# Fitting a minibinder to the RimM PRC barrel

RimM is a bacterial ribosome maturation factor, and the target here is its PRC barrel domain from Thermosipho melanesiensis. The site combines hydrophobic side chains on the barrel's strands with neighbouring loops and the domain's C-terminal tail.

Target sequence: SDEYYFYEVIGMKVYDEKGIFLGNIDEVIQTGSNDVFVINKDTKDEILIPVIKEYVLQIDKKSNKIVVKLPEWL

Starting minibinder, 86 residues: NIINAMLAEEALVAFFIVQKDGIILRAVIDVMGVFKGSDEAYKEAVKQIKEFVEEAKKILSEEEIEELERIANKFIERLKEIKEAQ

The two are predicted to dock like this:
Amino acid sequence: SDEYYFYEVIGMKVYDEKGIFLGNIDEVIQTGSNDVFVINKDTKDEILIPVIKEYVLQIDKKSNKIVVKLPEWL
Amino acid sequence: NIINAMLAEEALVAFFIVQKDGIILRAVIDVMGVFKGSDEAYKEAVKQIKEFVEEAKKILSEEEIEELERIANKFIERLKEIKEAQ
């Protein structure tokens, strides 16, 4: 299954499409619609990623790794 | 950037992050009801955007406030277009 509980992804390592390490999942914000991953919470390097297939490309629990596409509005 | 914002239409959320002098303010706003054409959801999203702007003004310079207000108004107008297109 591709399903996950939000607490299962806390601490996982996040990389972009090129394999560059971005940080770790520090929080999952739950909305009425889609969840949002918070990477490097409360730092200058904080990244928010909506949990949909356009932005979250891979969640690999065995390798403790998430691959994302960064939003372009930065 | 001190101000980062995105209206992620495919994800049905809007984001705002304001970072200044070690303070980080964030808002994550569910806009699903706006995409369903709900006036109530639109009014609620606008309220949440405006509340965030008022909080962020407490730590921003005049120029930064103008930029944040410009972005917020763009999101509000886009959300109105989305609601009305339903």

All structures here are computer models, and every effect on binding is predicted from them rather than measured. Each variant is built from, and compared with, the best design so far, called the template.

## The binder's loop and strands

Problem: The starting design has no reliable docked position, so its contacts are unknown. What does A11V do in the binder's loop?

Solution: Predicted affinity falls. The variant cannot be placed reliably either, so no contact explains the loss.

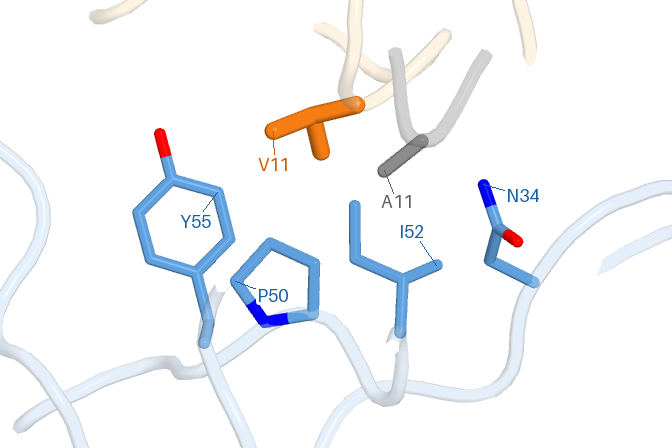
A11V, with the old side chain in gray, the new one in orange, and target Asn34, Pro50, Ile52 and Tyr55 in blue. Throughout, dashed lines are the polar contacts of just the one model drawn; the text counts only contacts that most of the models share.

Problem: D30Y replaces an acid on the third strand, its partners unknown, with a large aromatic ring. Does that help?

Solution: The variant comes out behind in the prediction. Its placement remains uncertain, as does the cause.

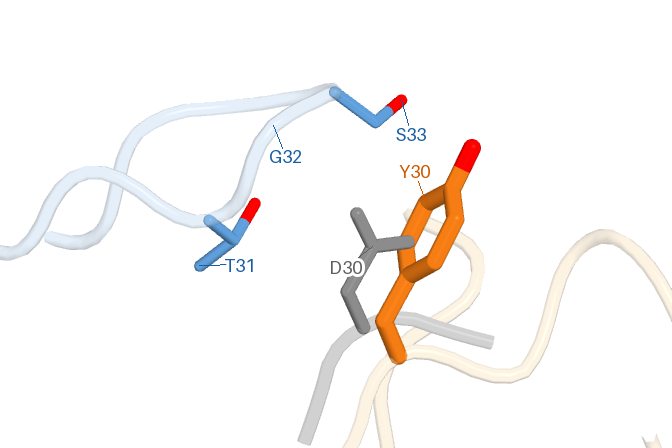
D30Y beside target Thr31, Gly32 and Ser33.

Problem: A11S adds just a hydroxyl to binder Ala11, still without assigned contacts. How does a small polar residue fare?

Solution: It scores below the template, again with no dependable docking. Alanine is preferred to both valine and serine.

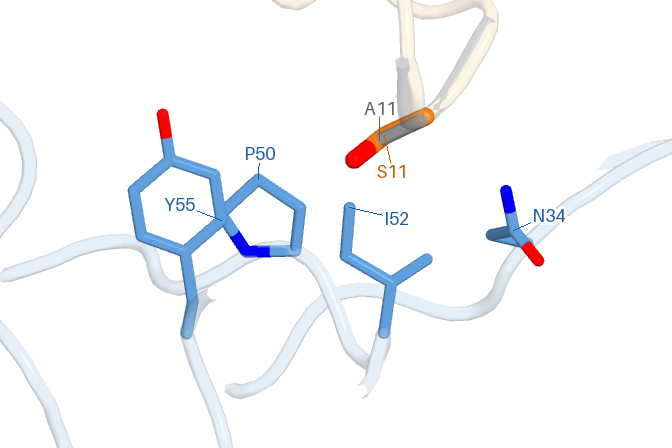
A11S with target Asn34, Pro50, Ile52 and Tyr55.

Problem: Gln19, on the binder's second strand, has no known partner either. What if Q19L makes it hydrophobic?

Solution: The prediction is about level, and the start remains the template. Leu19 rests against target Lys44 in the model, but brings no clear advantage.

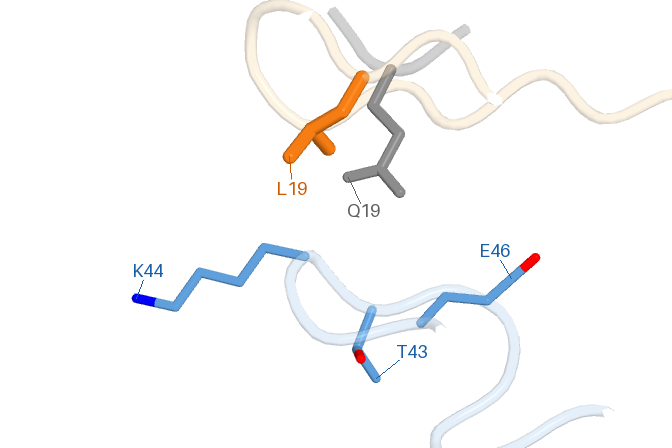
Q19L near target Thr43, Lys44 and Glu46.

## Around the target's Ser33 loop and barrel face

Problem: M32G removes a long side chain from the binder's first helix, where contacts are likewise undefined. What follows?

Solution: The modelled interface improves, and M32G enters the template. The binder now has a defined position, with its new glycine just brushing target Ser33. Methionine may have crowded this target loop.

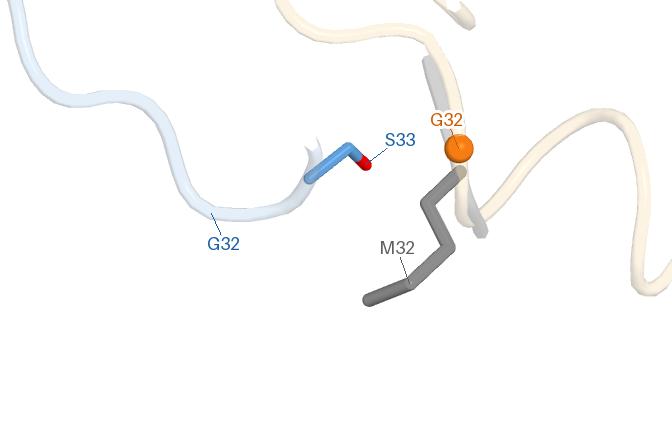
Binder edit M32G next to target Gly32 and Ser33.

Problem: Binder Ile17, on the second strand, lies against target Leu48. How does I17P compare?

Solution: It underperforms in silico. Pro17 touches target Trp73 instead of Leu48. Proline also lacks a backbone NH and restricts backbone angles, so it probably suits this strand poorly.

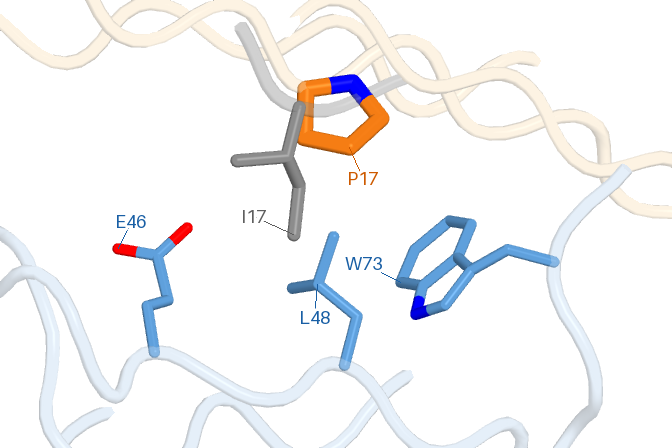
I17P with target Glu46, Leu48 and Trp73.

Problem: Binder Asp30 now sits against target Thr31 and Gly32, hydrogen bonding to the backbone of Gly32 and Ser33 and to the Ser33 side chain. What does D30H do?

Solution: Predicted affinity falls sharply, and the binder no longer docks reliably. A compact carboxylate seems well matched to this loop's hydrogen bond donors, which would also fit the earlier result with tyrosine.

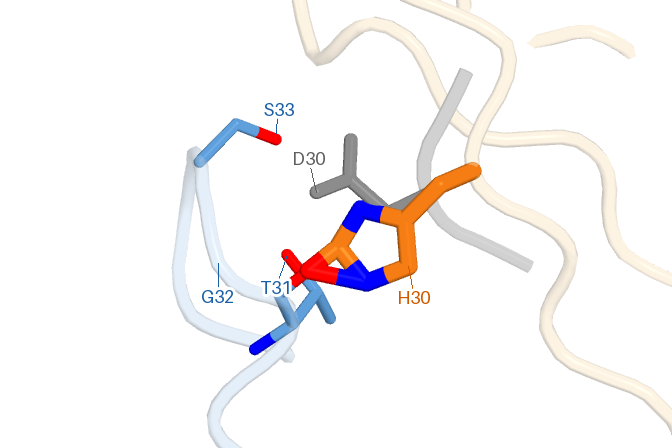
D30H beside target Thr31, Gly32 and Ser33.

Problem: Ala8, on the binder's first strand, only grazes target Pro50. Does A8S matter?

Solution: The two designs score about alike, so alanine stays. Ser8 makes a similarly faint contact with target Tyr55, suggesting that neither residue contributes much.

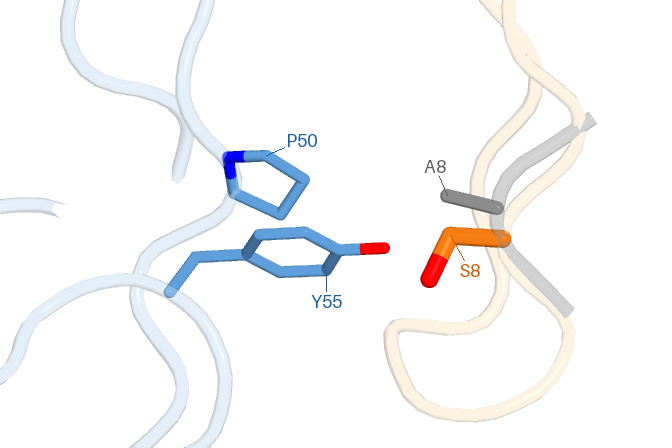
A8S near target Pro50 and Tyr55.

## The hydrophobic patch and the target's tail

Problem: Binder Ala5 shares a backbone hydrogen bond with target Leu74, while binder Phe15 covers target Val36, Leu48, Pro50 and Trp73. What happens with A5L and F15V together?

Solution: The modelled interface deteriorates. Leu5 keeps the bond and adds packing against Leu74, but Val15 reaches only Leu48 and Trp73. Binder Ile17 shifts from Leu48 to Trp73, and binder Phe75 loses Leu74. Valine may be too short for the patch, though this pair cannot separate the edits.

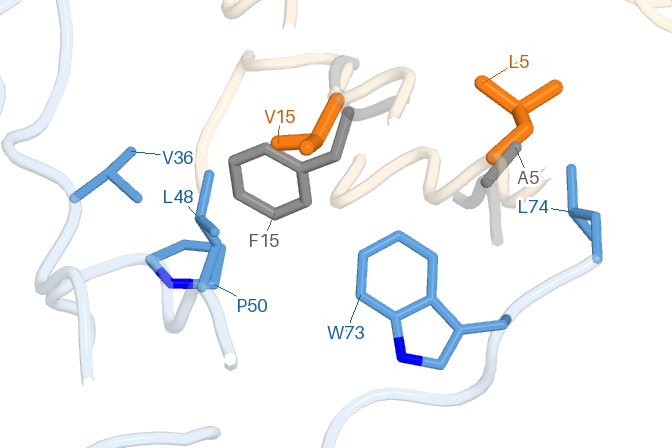
F15V and A5L with target Val36, Leu48, Pro50, Trp73 and Leu74.

Problem: F15I exchanges the same second-strand ring, over target Val36, Leu48, Pro50 and Trp73, for isoleucine. Where does it rank?

Solution: Far above the template in the prediction, and F15I is carried forward. Ile15 keeps all those partners, while binder Ile17 adds Trp73 and binder Arg26 meets target Lys41, despite their like charges. Isoleucine plausibly spans the patch better than valine while letting its neighbours settle closer than phenylalanine does.

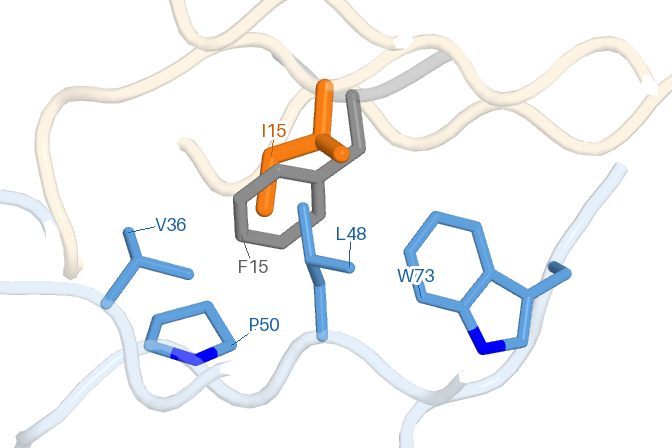
F15I against target Val36, Leu48, Pro50 and Trp73.

Problem: In the binder's third helix, Ile71 skims target Leu74 and Phe75 presses against it. What comes of combining I71K and F75I?

Solution: Predicted affinity rises, and both edits join the template. Both new side chains contact Leu74, and Lys71 hydrogen bonds to its backbone. Elsewhere, binder Arg26 gains target Leu48 and binder Met6 loses target Pro50. Lysine's long stem and charged tip may suit this chain end, but neither edit can be credited alone.

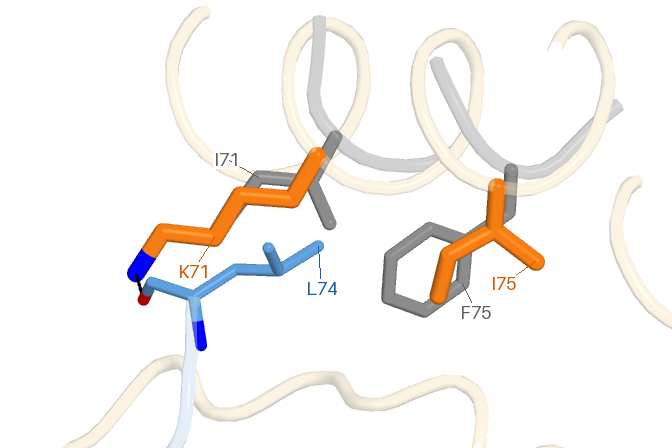
I71K and F75I around target Leu74.

## The rim of the interface

Problem: Binder Gln19 leans on target Lys44. What is the effect of removing its side chain with Q19G?

Solution: The variant comes out far behind in the prediction. Gly19 has no lasting target contact, and the binder shifts. Its Ala8 and Glu9 engage target Tyr55, while its Ala11 loses target Asn34 and Ile52 and its Leu12 loses Ser33. Since leucine was tolerated earlier, the likely need is a side chain that supports the strand and reaches Lys44.

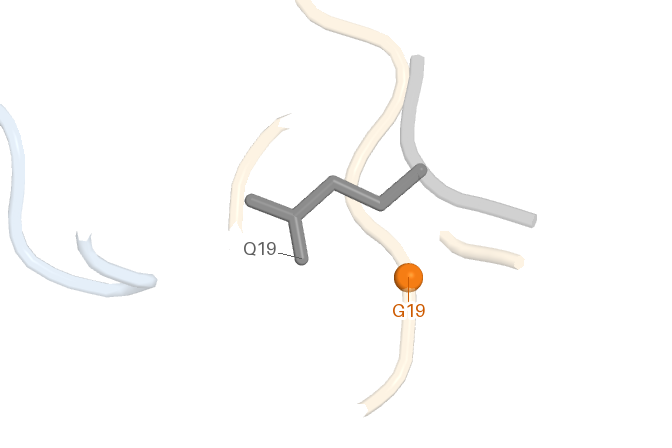
Q19G with the old binder laid onto the new pose, and no target residue near enough to draw.

Problem: Binder Ala11 now nestles against target Pro50 and Ile52 and makes a backbone hydrogen bond to Asn34. How does A11L fare?

Solution: It scores far below the template, and reliable docking is lost. Together with valine and serine, this suggests a tight spot that favors a small, nonpolar side chain.

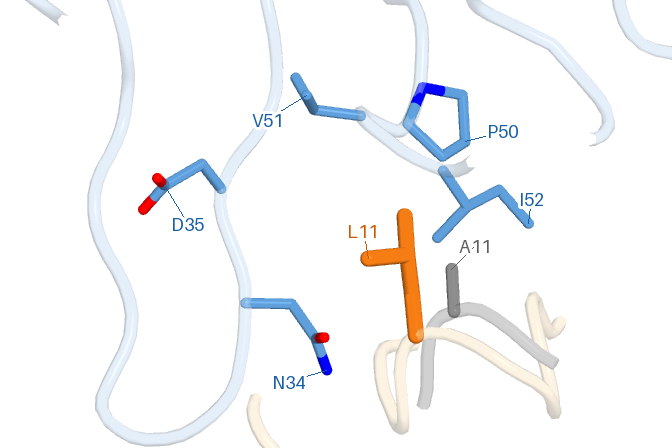
A11L among target Asn34, Asp35, Pro50, Val51 and Ile52.

Problem: Asn4, on the binder's first strand, touches target Trp73. What does the aromatic edit N4F bring?

Solution: A large fall in predicted affinity. Phe4 still touches Trp73, and binder Arg26 loses target Leu48. These modest contact changes do not explain so large a drop.

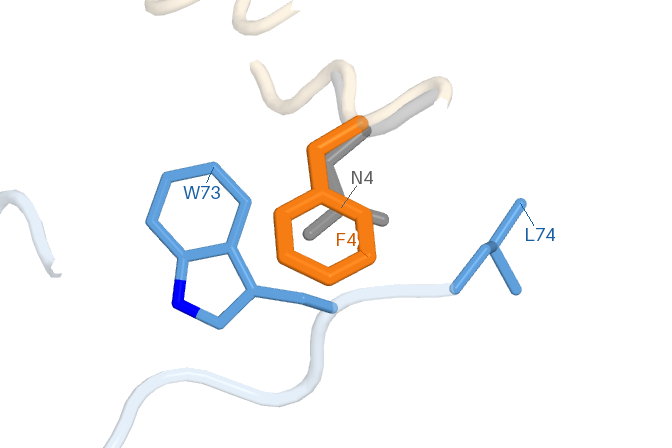
N4F beside target Trp73 and Leu74.

## The target's charged loop and Leu74

Problem: Arg26, on the binder's third strand, forms salt bridges with target Asp42 and Glu46 and lies against Leu48 and the like-charged Lys41. How does R26W compare?

Solution: It underperforms in silico. Trp26 contacts target Ile29 and Leu48 and hydrogen bonds to Glu46, while binder Asp30 loses target Thr31. The new packing apparently cannot repay the lost salt bridges.

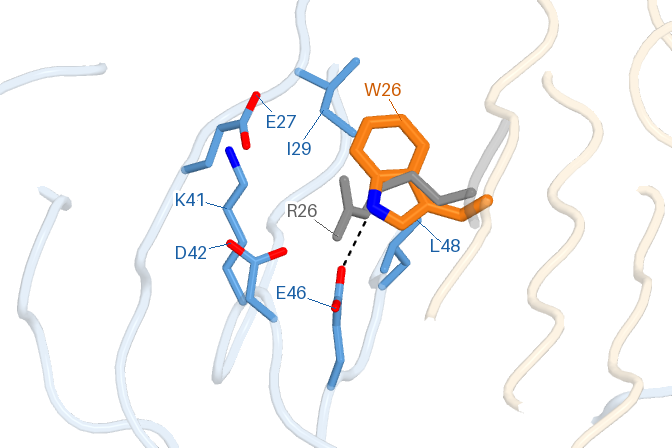
R26W with target Ile29, Lys41, Asp42, Glu46 and Leu48.

Problem: Binder Glu10 sits near another acid, target Glu54, while binder Arg26 pairs with target Asp42 and Glu46. What if E10Q and R26Y neutralize both binder positions?

Solution: The modelled interface deteriorates. Gln10 lightly touches target Asn34, Ile52 and Glu54, and Tyr26 rests on Ile29, Glu46 and Leu48. Missing salt bridges are a plausible cause, as with tryptophan, but the effect of E10Q is not isolated.

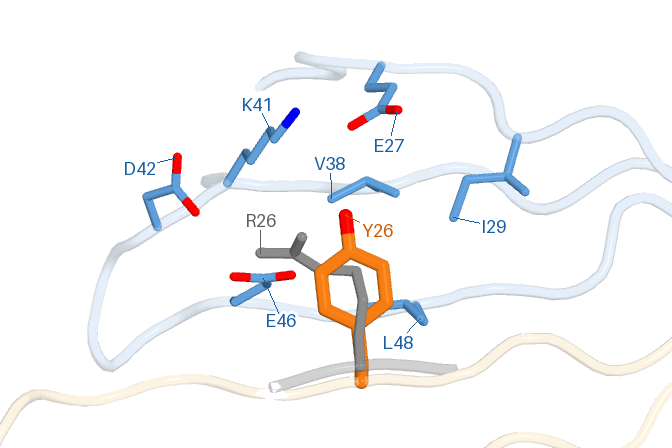
R26Y with target Ile29, Lys41, Asp42, Glu46 and Leu48.

Problem: Binder Ala5 holds target Leu74 backbone to backbone. What does A5L do alone?

Solution: Predicted affinity is essentially unchanged, and the template keeps alanine. The hydrogen bond persists, as it involves no side chain. This points to F15V as the liability in the earlier pair, although the template has changed since.

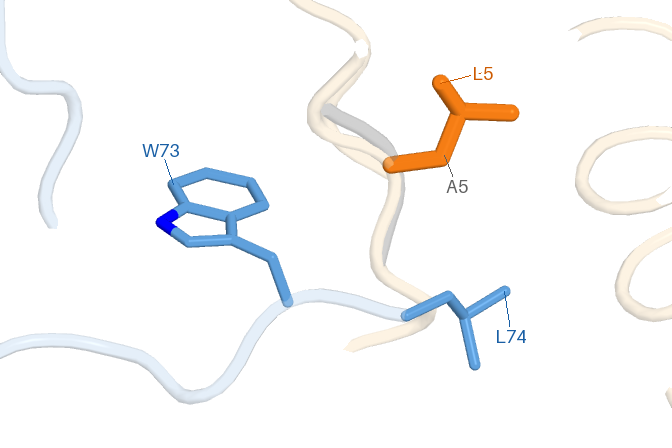
A5L near target Trp73 and Leu74.

## The whole interface

The best design carries F15I, M32G, I71K and F75I. It scores far above the start, and its interface is predicted with confidence.

Final sequence: NIINAMLAEEALVAIFIVQKDGIILRAVIDVGGVFKGSDEAYKEAVKQIKEFVEEAKKILSEEEIEELERKANKIIERLKEIKEAQ

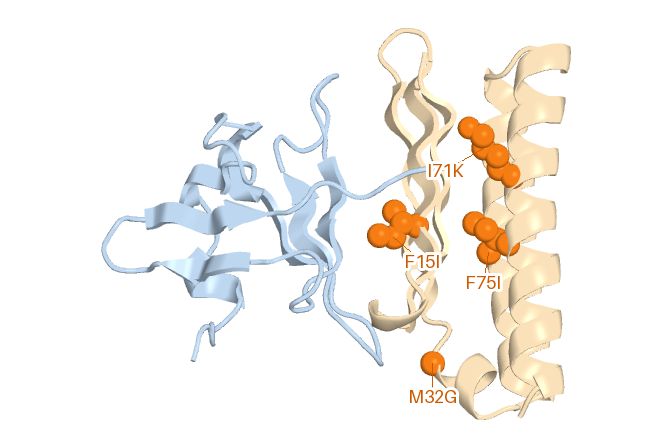
The final complex, with the target in pale blue, the binder in pale orange and side chains that differ from the start as orange spheres.

The predictions favor a binder that lays branched aliphatic side chains across the target's hydrophobic patch. Binder Ile15 is central, spanning target Val36, Leu48, Pro50 and Trp73, with support from binder Val13, Ile17 and Val28. Polar anchors flank it: binder Asp30 for the target's Ser33 loop, and binder Arg26 for target Asp42 and Glu46. At the tail, target Leu74 is held by the backbone of binder residue 5 and by Lys71 and Ile75, tested only as a pair.

The models also prefer small residues at close approaches, alanine at binder position 11 and glycine at 32, but a longer side chain at 19. They disfavor the aromatic replacements tried at 4, 26 and 30, added bulk or polarity at 11, proline at 17, glycine at 19 and probably a side chain as short as valine at 15.